Substitutions in a minibinder against a BppU N-terminal domain-containing protein

The binder covers the edge of a β-strand, a neighbouring hydrophobic patch and the N-terminal segment of its target, a BppU N-terminal domain-containing protein. All structures and binding effects described here come from computation rather than measurement.

Target sequence: MSSFKVPLKIDQGGTFQKVVTWKAGTPATPVDLTGCSALAHIRAKISSPTTLLELSTSDGTITLGDDAGTVTIAIDAETTAAITWTQAVYDLEIYFPDGTVRRLLSGTVTVSPEVTRD

Starting sequence of the 90-residue binder: SYEEELLAEMSGFPEEVRQFAREVLREAARRFPDVEDVDEDEFSRFLYRRFRRVLRSRADIEAAMDIVAAFYFRAGGRSSFVWLNNNYDQ

Predicted structure:
Amino acid sequence: MSSFKVPLKIDQGGTFQKVVTWKAGTPATPVDLTGCSALAHIRAKISSPTTLLELSTSDGTITLGDDAGTVTIAIDAETTAAITWTQAVYDLEIYFPDGTVRRLLSGTVTVSPEVTRD
Amino acid sequence: SYEEELLAEMSGFPEEVRQFAREVLREAARRFPDVEDVDEDEFSRFLYRRFRRVLRSRADIEAAMDIVAAFYFRAGGRSSFVWLNNNYDQ
Repeated sequence: MSSFKVPLKIDQGGTFQKVVTWKAGTPATPVDLTGCSALAHIRAKISSPTTLLELSTSDGTITLGDDAGTVTIAIDAETTAAITWTQAVYDLEIYFPDGTVRRLLSGTVTVSPEVTRD
Repeated sequence: SYEEELLAEMSGFPEEVRQFAREVLREAARRFPDVEDVDEDEFSRFLYRRFRRVLRSRADIEAAMDIVAAFYFRAGGRSSFVWLNNNYDQ
């Protein structure tokens, strides 16, 4: 199952938040993410050995909404202000309690440089 | 047929809305021809702007959007989809 393409557009120095709701079935219902965890790596290229940023449920940058099926990516302003790159790629994986791993999201990450600075 | 399944899922809506949904699905396939390369913000705004023309309540609009989205992604081999919430009505 391939991921859903969701580009991320980060304004440097601003708080970033992106919320998606995962739905499945007919009729479409939110996917229950209770007990799941998530991990996302941002890299310059797919093959890059260095992670530019790591986002996870364990550090709070990703929050899962249980039976609401929501995935929230949140990056604080201090972190976005420190970004030195303007383009990258990412994917986000969901880890289910039964050991299933689903690559849910992927896409480009673009960073808009701030004009107003300290 | 595939479109007949869509119309069946739309059975809770008036006939005019059901036929409109069929046309919206066809338009979605033309505007977003690669299900693997869909910008989800653009896609959700597209659906919302279409259904707000024929439906009044947010709940009805979102129900129609869910149905059409499920069929659009299923045509590309996907059994699920994601929504990028909250700003498509702006």

The binder's strand pairs with the target's through backbone hydrogen bonds from binder F81, W83 and N85 to target K23, T21 and V19, respectively. Binder V82 rests against target F4, W22 and L105. Alongside, binder helices and loops meet the target's N-terminal segment, and binder aspartates form salt bridges with target K5, K18 and K23. Each variant is made from the working design, the best sequence up to that point, and compared with it. All substitutions are in the binder.

1. E40V gives a better predicted binder. The glutamate, in the binder's third helix, lies against target V6. Valine keeps that contact and adds a backbone-to-backbone hydrogen bond with target K5, while binder R78 gains a hydrogen bond to target S2. An uncharged side chain probably suits the nonpolar V6 better than a carboxylate does, letting the main chains settle together. This variant becomes the working design.

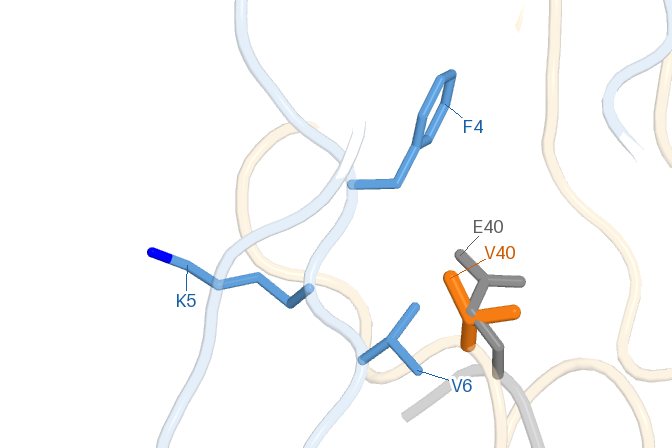
E40V beside target F4, K5 and V6, with the old side chain in gray, the new one in orange and target residues in blue. Only one of the repeated predictions is pictured each time, with dashes for its possible hydrogen bonds; the text goes by what most predictions agree on, which may be fewer bonds.

2. Q19E leaves predicted affinity about the same. The position is in the binder's second helix, where neither glutamine nor glutamate makes a lasting contact with the target, so the added charge has no evident partner. Q19 is retained.

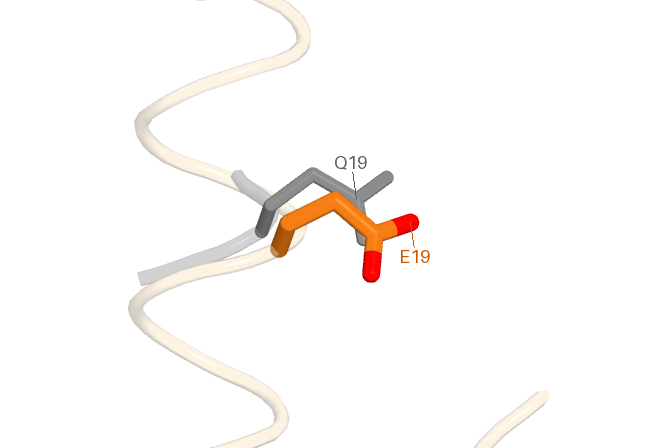
Q19E, with no target residue near enough to be drawn.

3. With R78I, there is no clear predicted gain or loss. The arginine, in the loop before the binder's strand, hydrogen-bonds to target S2 and S3 and leans on target F4. Isoleucine gives up the hydrogen bonds and lies against target M1 and F4. Nonpolar contact appears to compensate for the polar interactions, and the working design is unchanged.

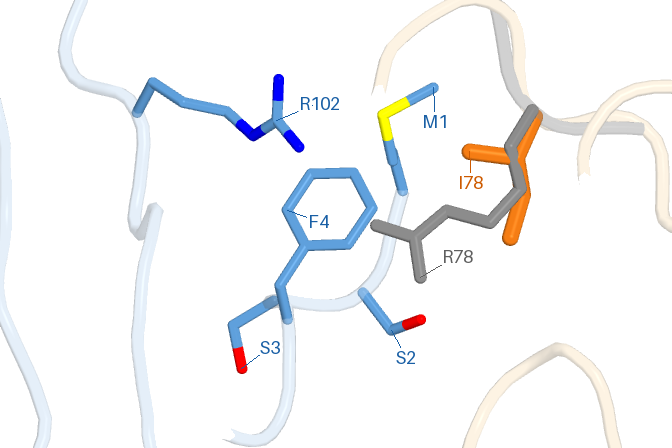
R78I with target M1, S2, S3, F4 and R102.

4. N87H makes little difference to predicted binding. The asparagine, in the binder's C-terminal loop, only grazes target K18, and histidine has no persistent target contact. The position seems too peripheral for this exchange to matter, and N87 stays.

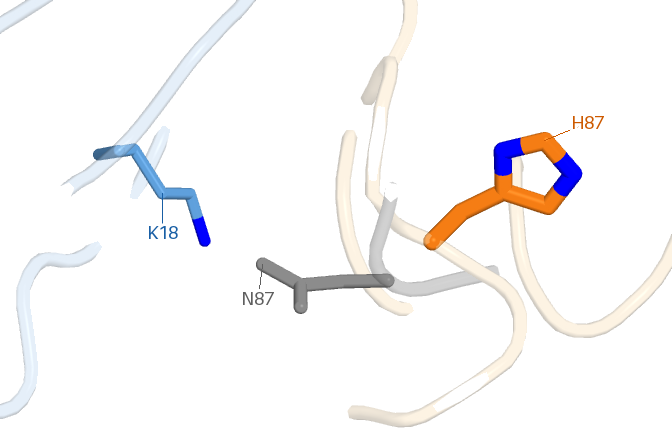
N87H near target K18.

5. V40Y+V82Y+L84Y+N85M produces a large predicted loss. Binder Y40 loses the backbone bond to target K5 and the contact with V6. In the binder's strand, V82 reaches target F4, V20, W22, L104 and L105, whereas Y82 meets F4, V6 and V20. Binder Y84 adds V6 and V20 to the leucine's contact with K18, and M85 keeps the backbone bond to V19 but lacks the asparagine's bond to T21. The salt bridge from binder D37 to target K5 also disappears. The tyrosines may crowd a surface suited to slimmer side chains, although no single substitution can be blamed. None is kept.

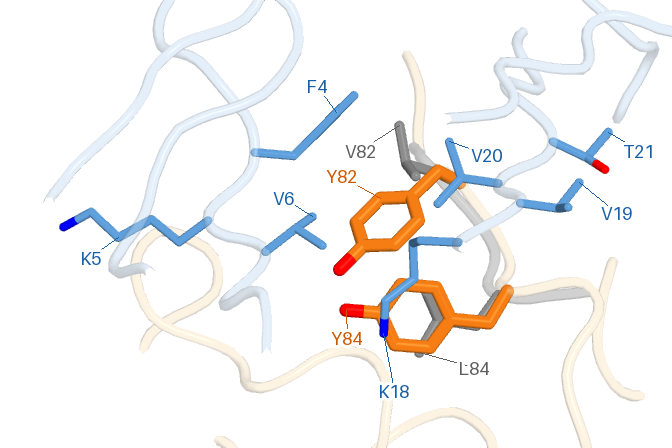
V82Y and L84Y with target F4, K5, V6 and K18 through T21.

6. For E9H+V40T+F73M+R78I, predicted affinity rises. In the binder's first helix, H9 settles against target T26, which the glutamate only brushed. Binder T40 preserves the valine's contacts and adds a hydrogen bond to the backbone of target K5, as its hydroxyl allows. Binder M73, in the fourth helix, and I78 both maintain contact with target F4, though the arginine's hydrogen bonds are gone. Elsewhere, binder S79 gains a backbone bond with target G25 and L84 reaches target V6, while the salt bridges to target K5 and K18 are lost. R78I was neutral alone, and the gain cannot be assigned to any one change. All four substitutions enter the working design.

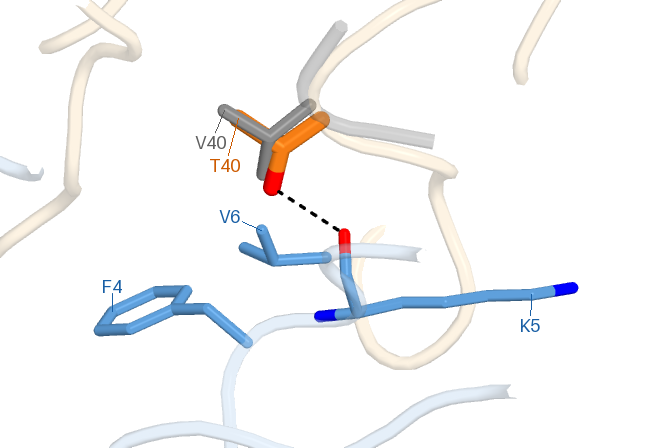
V40T with target F4, K5 and V6.

7. T40M is a better predicted binder. Methionine gives up the threonine's extra hydrogen bond but keeps the main-chain pairing with target K5, and it lies along F4 and K5 as well as V6. Binder D37 regains its salt bridge with target K5, and N85 its hydrogen bond to target T21. A long, flexible, nonpolar side chain plausibly follows this segment more closely than a short branched one, without the rigid bulk of tyrosine. M40 is carried forward.

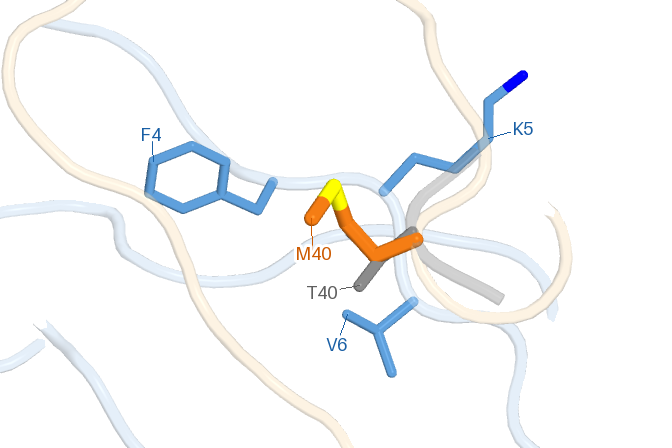
T40M alongside target F4, K5 and V6.

8. Predicted affinity falls with V82I. Isoleucine still meets target F4, V20, W22 and L104, but it picks up T21 and loses L105. Because the substitution adds only one carbon and preserves the nonpolar, β-branched character, the result suggests that valine already fills the available space. The working design keeps V82.

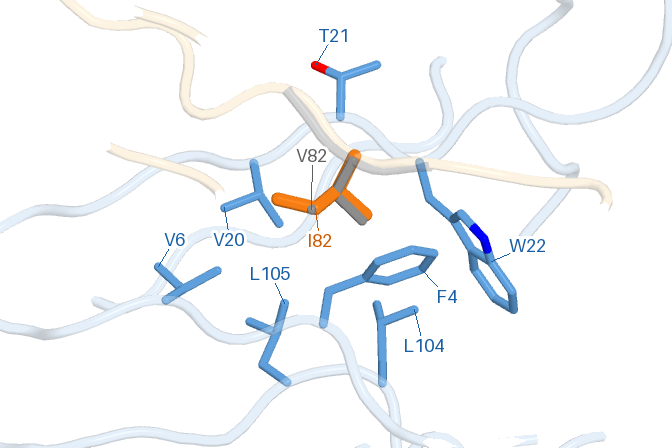
V82I among target F4, V6, V20, T21, W22, L104 and L105.

9. H9R is about as good a predicted binder as the working design. Histidine rests on target T26, whereas arginine makes only glancing contact with it; binder W83 meanwhile gains contact with target K23. The new positive charge forms no salt bridge, and the T26 contact seems to contribute little. H9 remains.

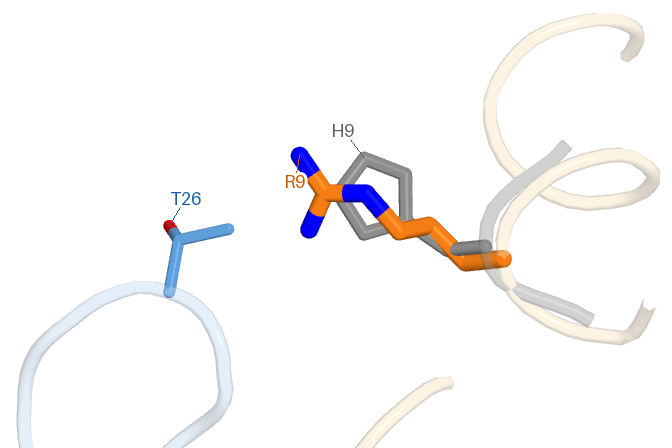
H9R next to target T26.

10. F81L yields a poorer predicted binder. The phenylalanine, in the binder's strand, lies against target K23 and A28. Leucine preserves the backbone bond and the contact with K23 but no longer reaches A28, and a new contact between binder W83 and K23 does not offset the change. The flat ring probably fits over the lysine's aliphatic stem and the adjoining loop better than a smaller branched group. F81 is retained.

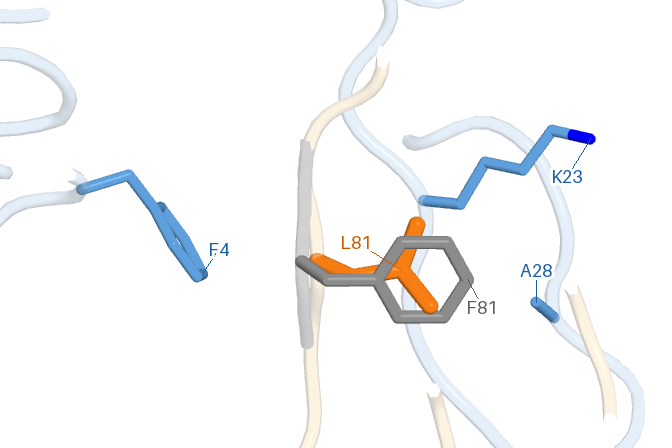
F81L with target F4, K23 and A28.

11. Combining E36D+D39I+D66L+M73R makes predicted affinity fall sharply. In the loop before the binder's third helix, position 36 trades a faint contact with target S3 for one with S2, and I39 touches target P7 as the aspartate did. In the fourth helix, L66 still meets target K23 but cannot form the aspartate's salt bridge, and R73 puts a charge where methionine lay against target F4. Binder M40 also loses its side-chain contacts with F4 and K5. The missing ion pair and the disturbance around F4 are plausible causes, but their effects are not separated. The set is discarded.

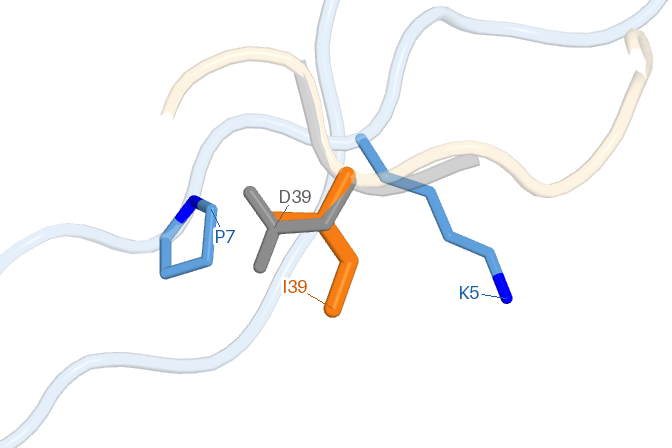
D39I near target K5 and P7.

12. H9M brings no appreciable change in predicted affinity. Methionine extends the histidine's contact from target T26 to P27, while binder N85 loses its hydrogen bond to target T21. Covering more of this target loop offers no net benefit, and the substitution is not adopted.

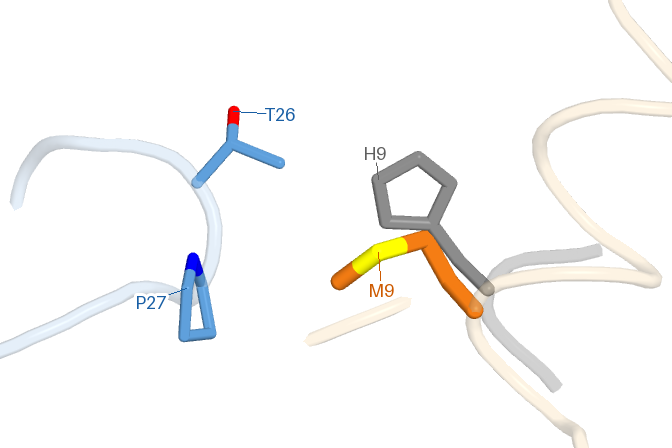
H9M beside target T26 and P27.

13. Predicted binding holds level with H9T. The short threonine loses the contact with target T26 and makes no stable replacement. Together with the arginine and methionine variants, this suggests that binder position 9 contributes little to the interface. The working design keeps histidine.

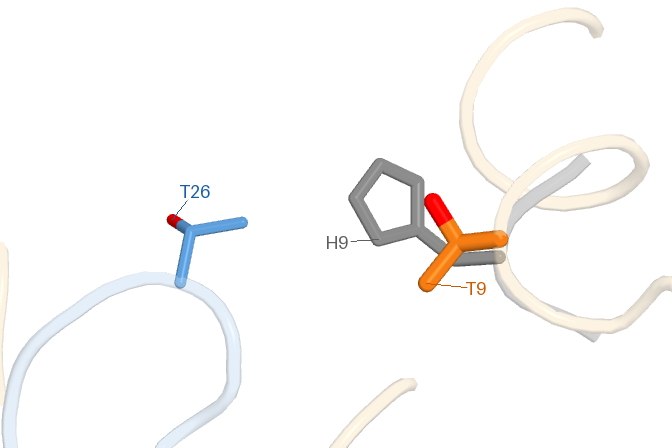
H9T near target T26.

14. S80D is neither a clear predicted gain nor a loss. The serine, in the binder's strand, hydrogen-bonds to target W22 and touches A24. Aspartate does both, and adds contact with target F4 and a salt bridge with target R102. The cost of stripping water from a carboxylate may cancel the benefit of the ion pair. S80 stays in place.

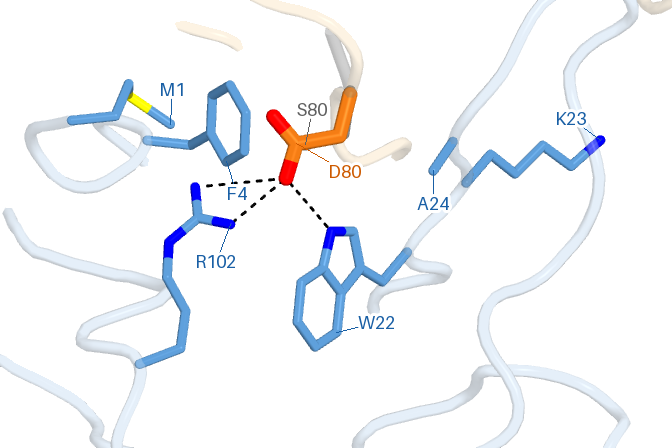
S80D with target M1, F4, W22, K23, A24 and R102.

15. The I78Y+S79L+F81L+V82S variant is a much poorer predicted binder. The binder shifts on the target. Its position 78 leaves target F4, and the tyrosine takes over the backbone pairing with K23. Binder L79 meets target F4, V20 and L105, in place of the serine's light contact with A24 and G25. Binder L81 and S82 no longer engage the target, and S80 loses W22 and A24. A salt bridge from binder D41 to target K18 appears as that from D37 to K5 breaks. The pattern suggests that the strand slips out of register when a large hydrophobic residue is added at 79 and the nonpolar one at 82 is removed. These substitutions are not kept.

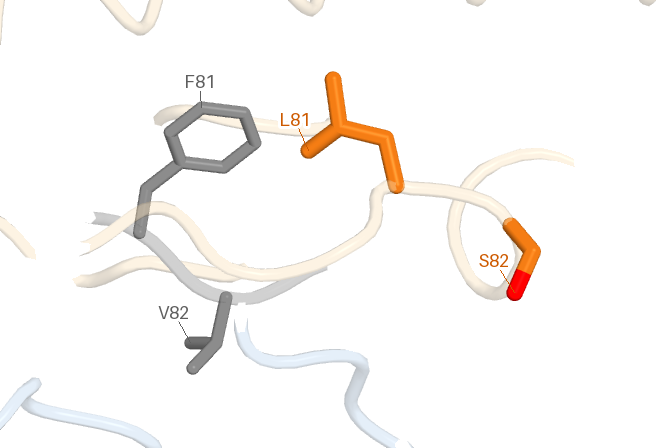
V82S and F81L, with the old binder laid onto the new pose and no target residue close enough to be drawn.

16. F81Y causes a large predicted loss. Tyrosine retains the backbone bond to target K23 and the contacts with K23 and A28, and it also touches F4. The salt bridge between binder D37 and target K5 is lost, but the contacts do not account for so large an effect. The added hydroxyl may be poorly accommodated, which, with the leucine result, points to a narrow preference for phenylalanine. F81 remains.

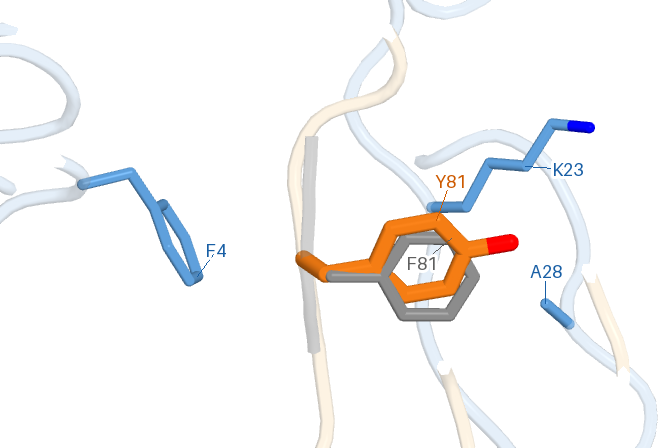
F81Y with target F4, K23 and A28.

17. After D39A, predicted affinity is essentially unchanged. The aspartate lies against target P7, while alanine just reaches target K5. Binder D41 takes up contact with P7, and M40 loses its side-chain contact with K5. A neighbour can apparently stand in for this loop residue. The working design retains D39.

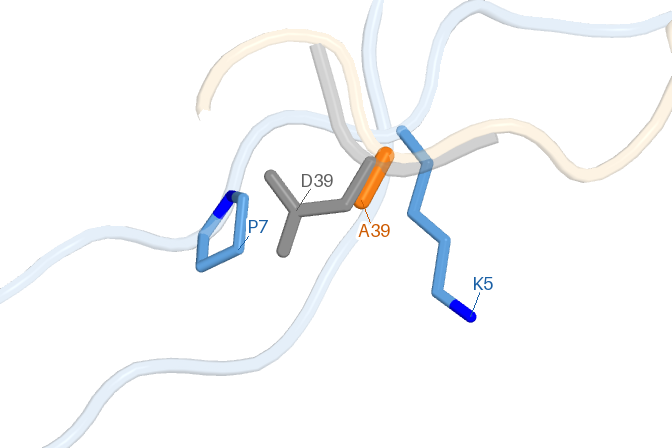
D39A near target K5 and P7.

18. I78T results in a predicted loss. Isoleucine lies against target F4, but the smaller, more polar threonine makes no sustained contact with the target. Arginine also reaches F4 and was comparable to isoleucine, so the position seems to need enough side chain to cover that ring. I78 is kept.

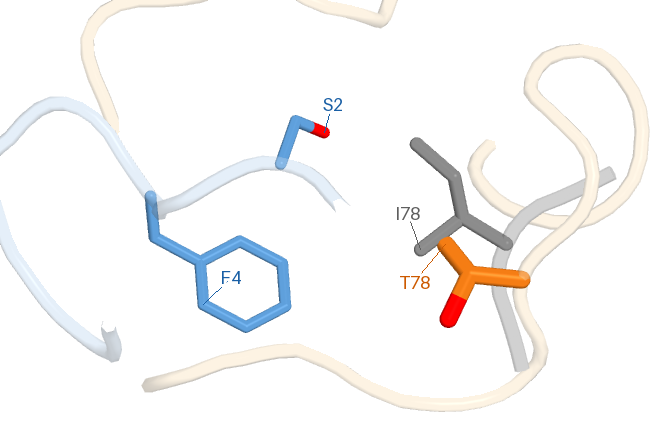
I78T near target S2 and F4.

19. With R74Y+F81Y+V82I+N85L, predicted affinity falls steeply. In the binder's fourth helix, R74 only skims target T26, whereas tyrosine lies against G25 and T26 and hydrogen-bonds to the G25 backbone. Binder Y81 and I82 keep their predecessors' contacts, but L85 loses the interactions with target V19 and T21 at the end of the paired strands. Binder D41 gains a salt bridge with target K18, and F71 and L84 gain contacts with target T26 and V20, respectively. F81Y and V82I were each unfavorable alone and probably contribute, perhaps along with the loosened strand end. The working design is unchanged.

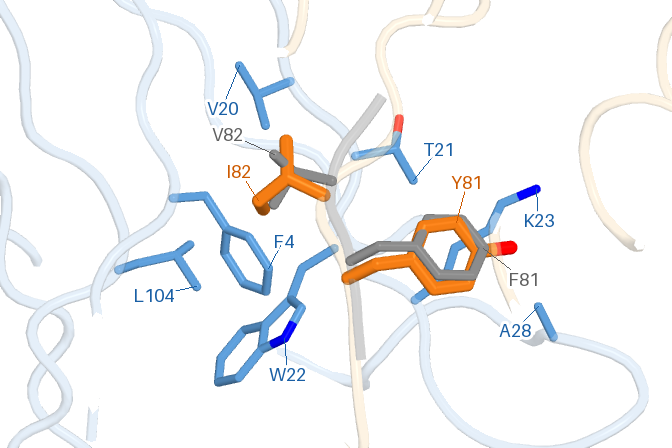
V82I and F81Y with target F4, V20, T21, W22, K23, A28 and L104.

The best design overall is variant 7, which differs from the start by E9H+E40M+F73M+R78I. It is a far better predicted binder than the starting design, and its interface is modelled with confidence.

Final sequence: SYEEELLAHMSGFPEEVRQFAREVLREAARRFPDVEDVDMDEFSRFLYRRFRRVLRSRADIEAAMDIVAAFYMRAGGISSFVWLNNNYDQ

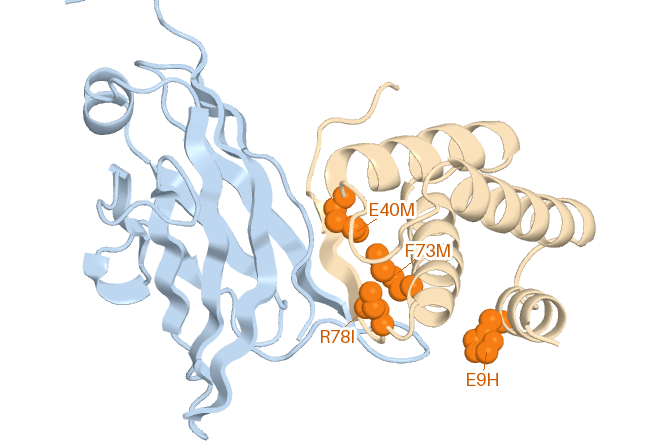
The whole final complex, with the target in pale blue, the binder in pale orange and the side chains that differ from the start as orange spheres.

Against this target, the predictions favor a binder strand held in register with target V19, T21 and K23 through the backbone of binder positions 85, 83 and 81. They favor phenylalanine at binder position 81, over target K23 and A28, and valine at 82, in the patch formed by target F4, V20, W22, L104 and L105. Even close analogues, leucine or tyrosine at 81 and isoleucine at 82, lower predicted affinity.

Along the target's N-terminal segment, the preferred residue at binder position 40 is methionine, a flexible nonpolar side chain that spans F4, K5 and V6 while its backbone pairs with K5. Position 78 needs enough size to reach target F4, as isoleucine and arginine do and threonine does not, and M73 touches the same ring. The best design also keeps binder D37 and D66 opposite target K5 and K23, and N85 bonded to target T21, although none of these is tested alone.

Binder positions 9, 19, 39, 80 and 87 tolerate the single substitutions tried without a predicted gain, so an added contact or salt bridge is not sufficient in itself. The predictions argue against altering the fit at 81 and 82, shortening the side chain at 78, and combining bulky substitutions in and around the paired strand.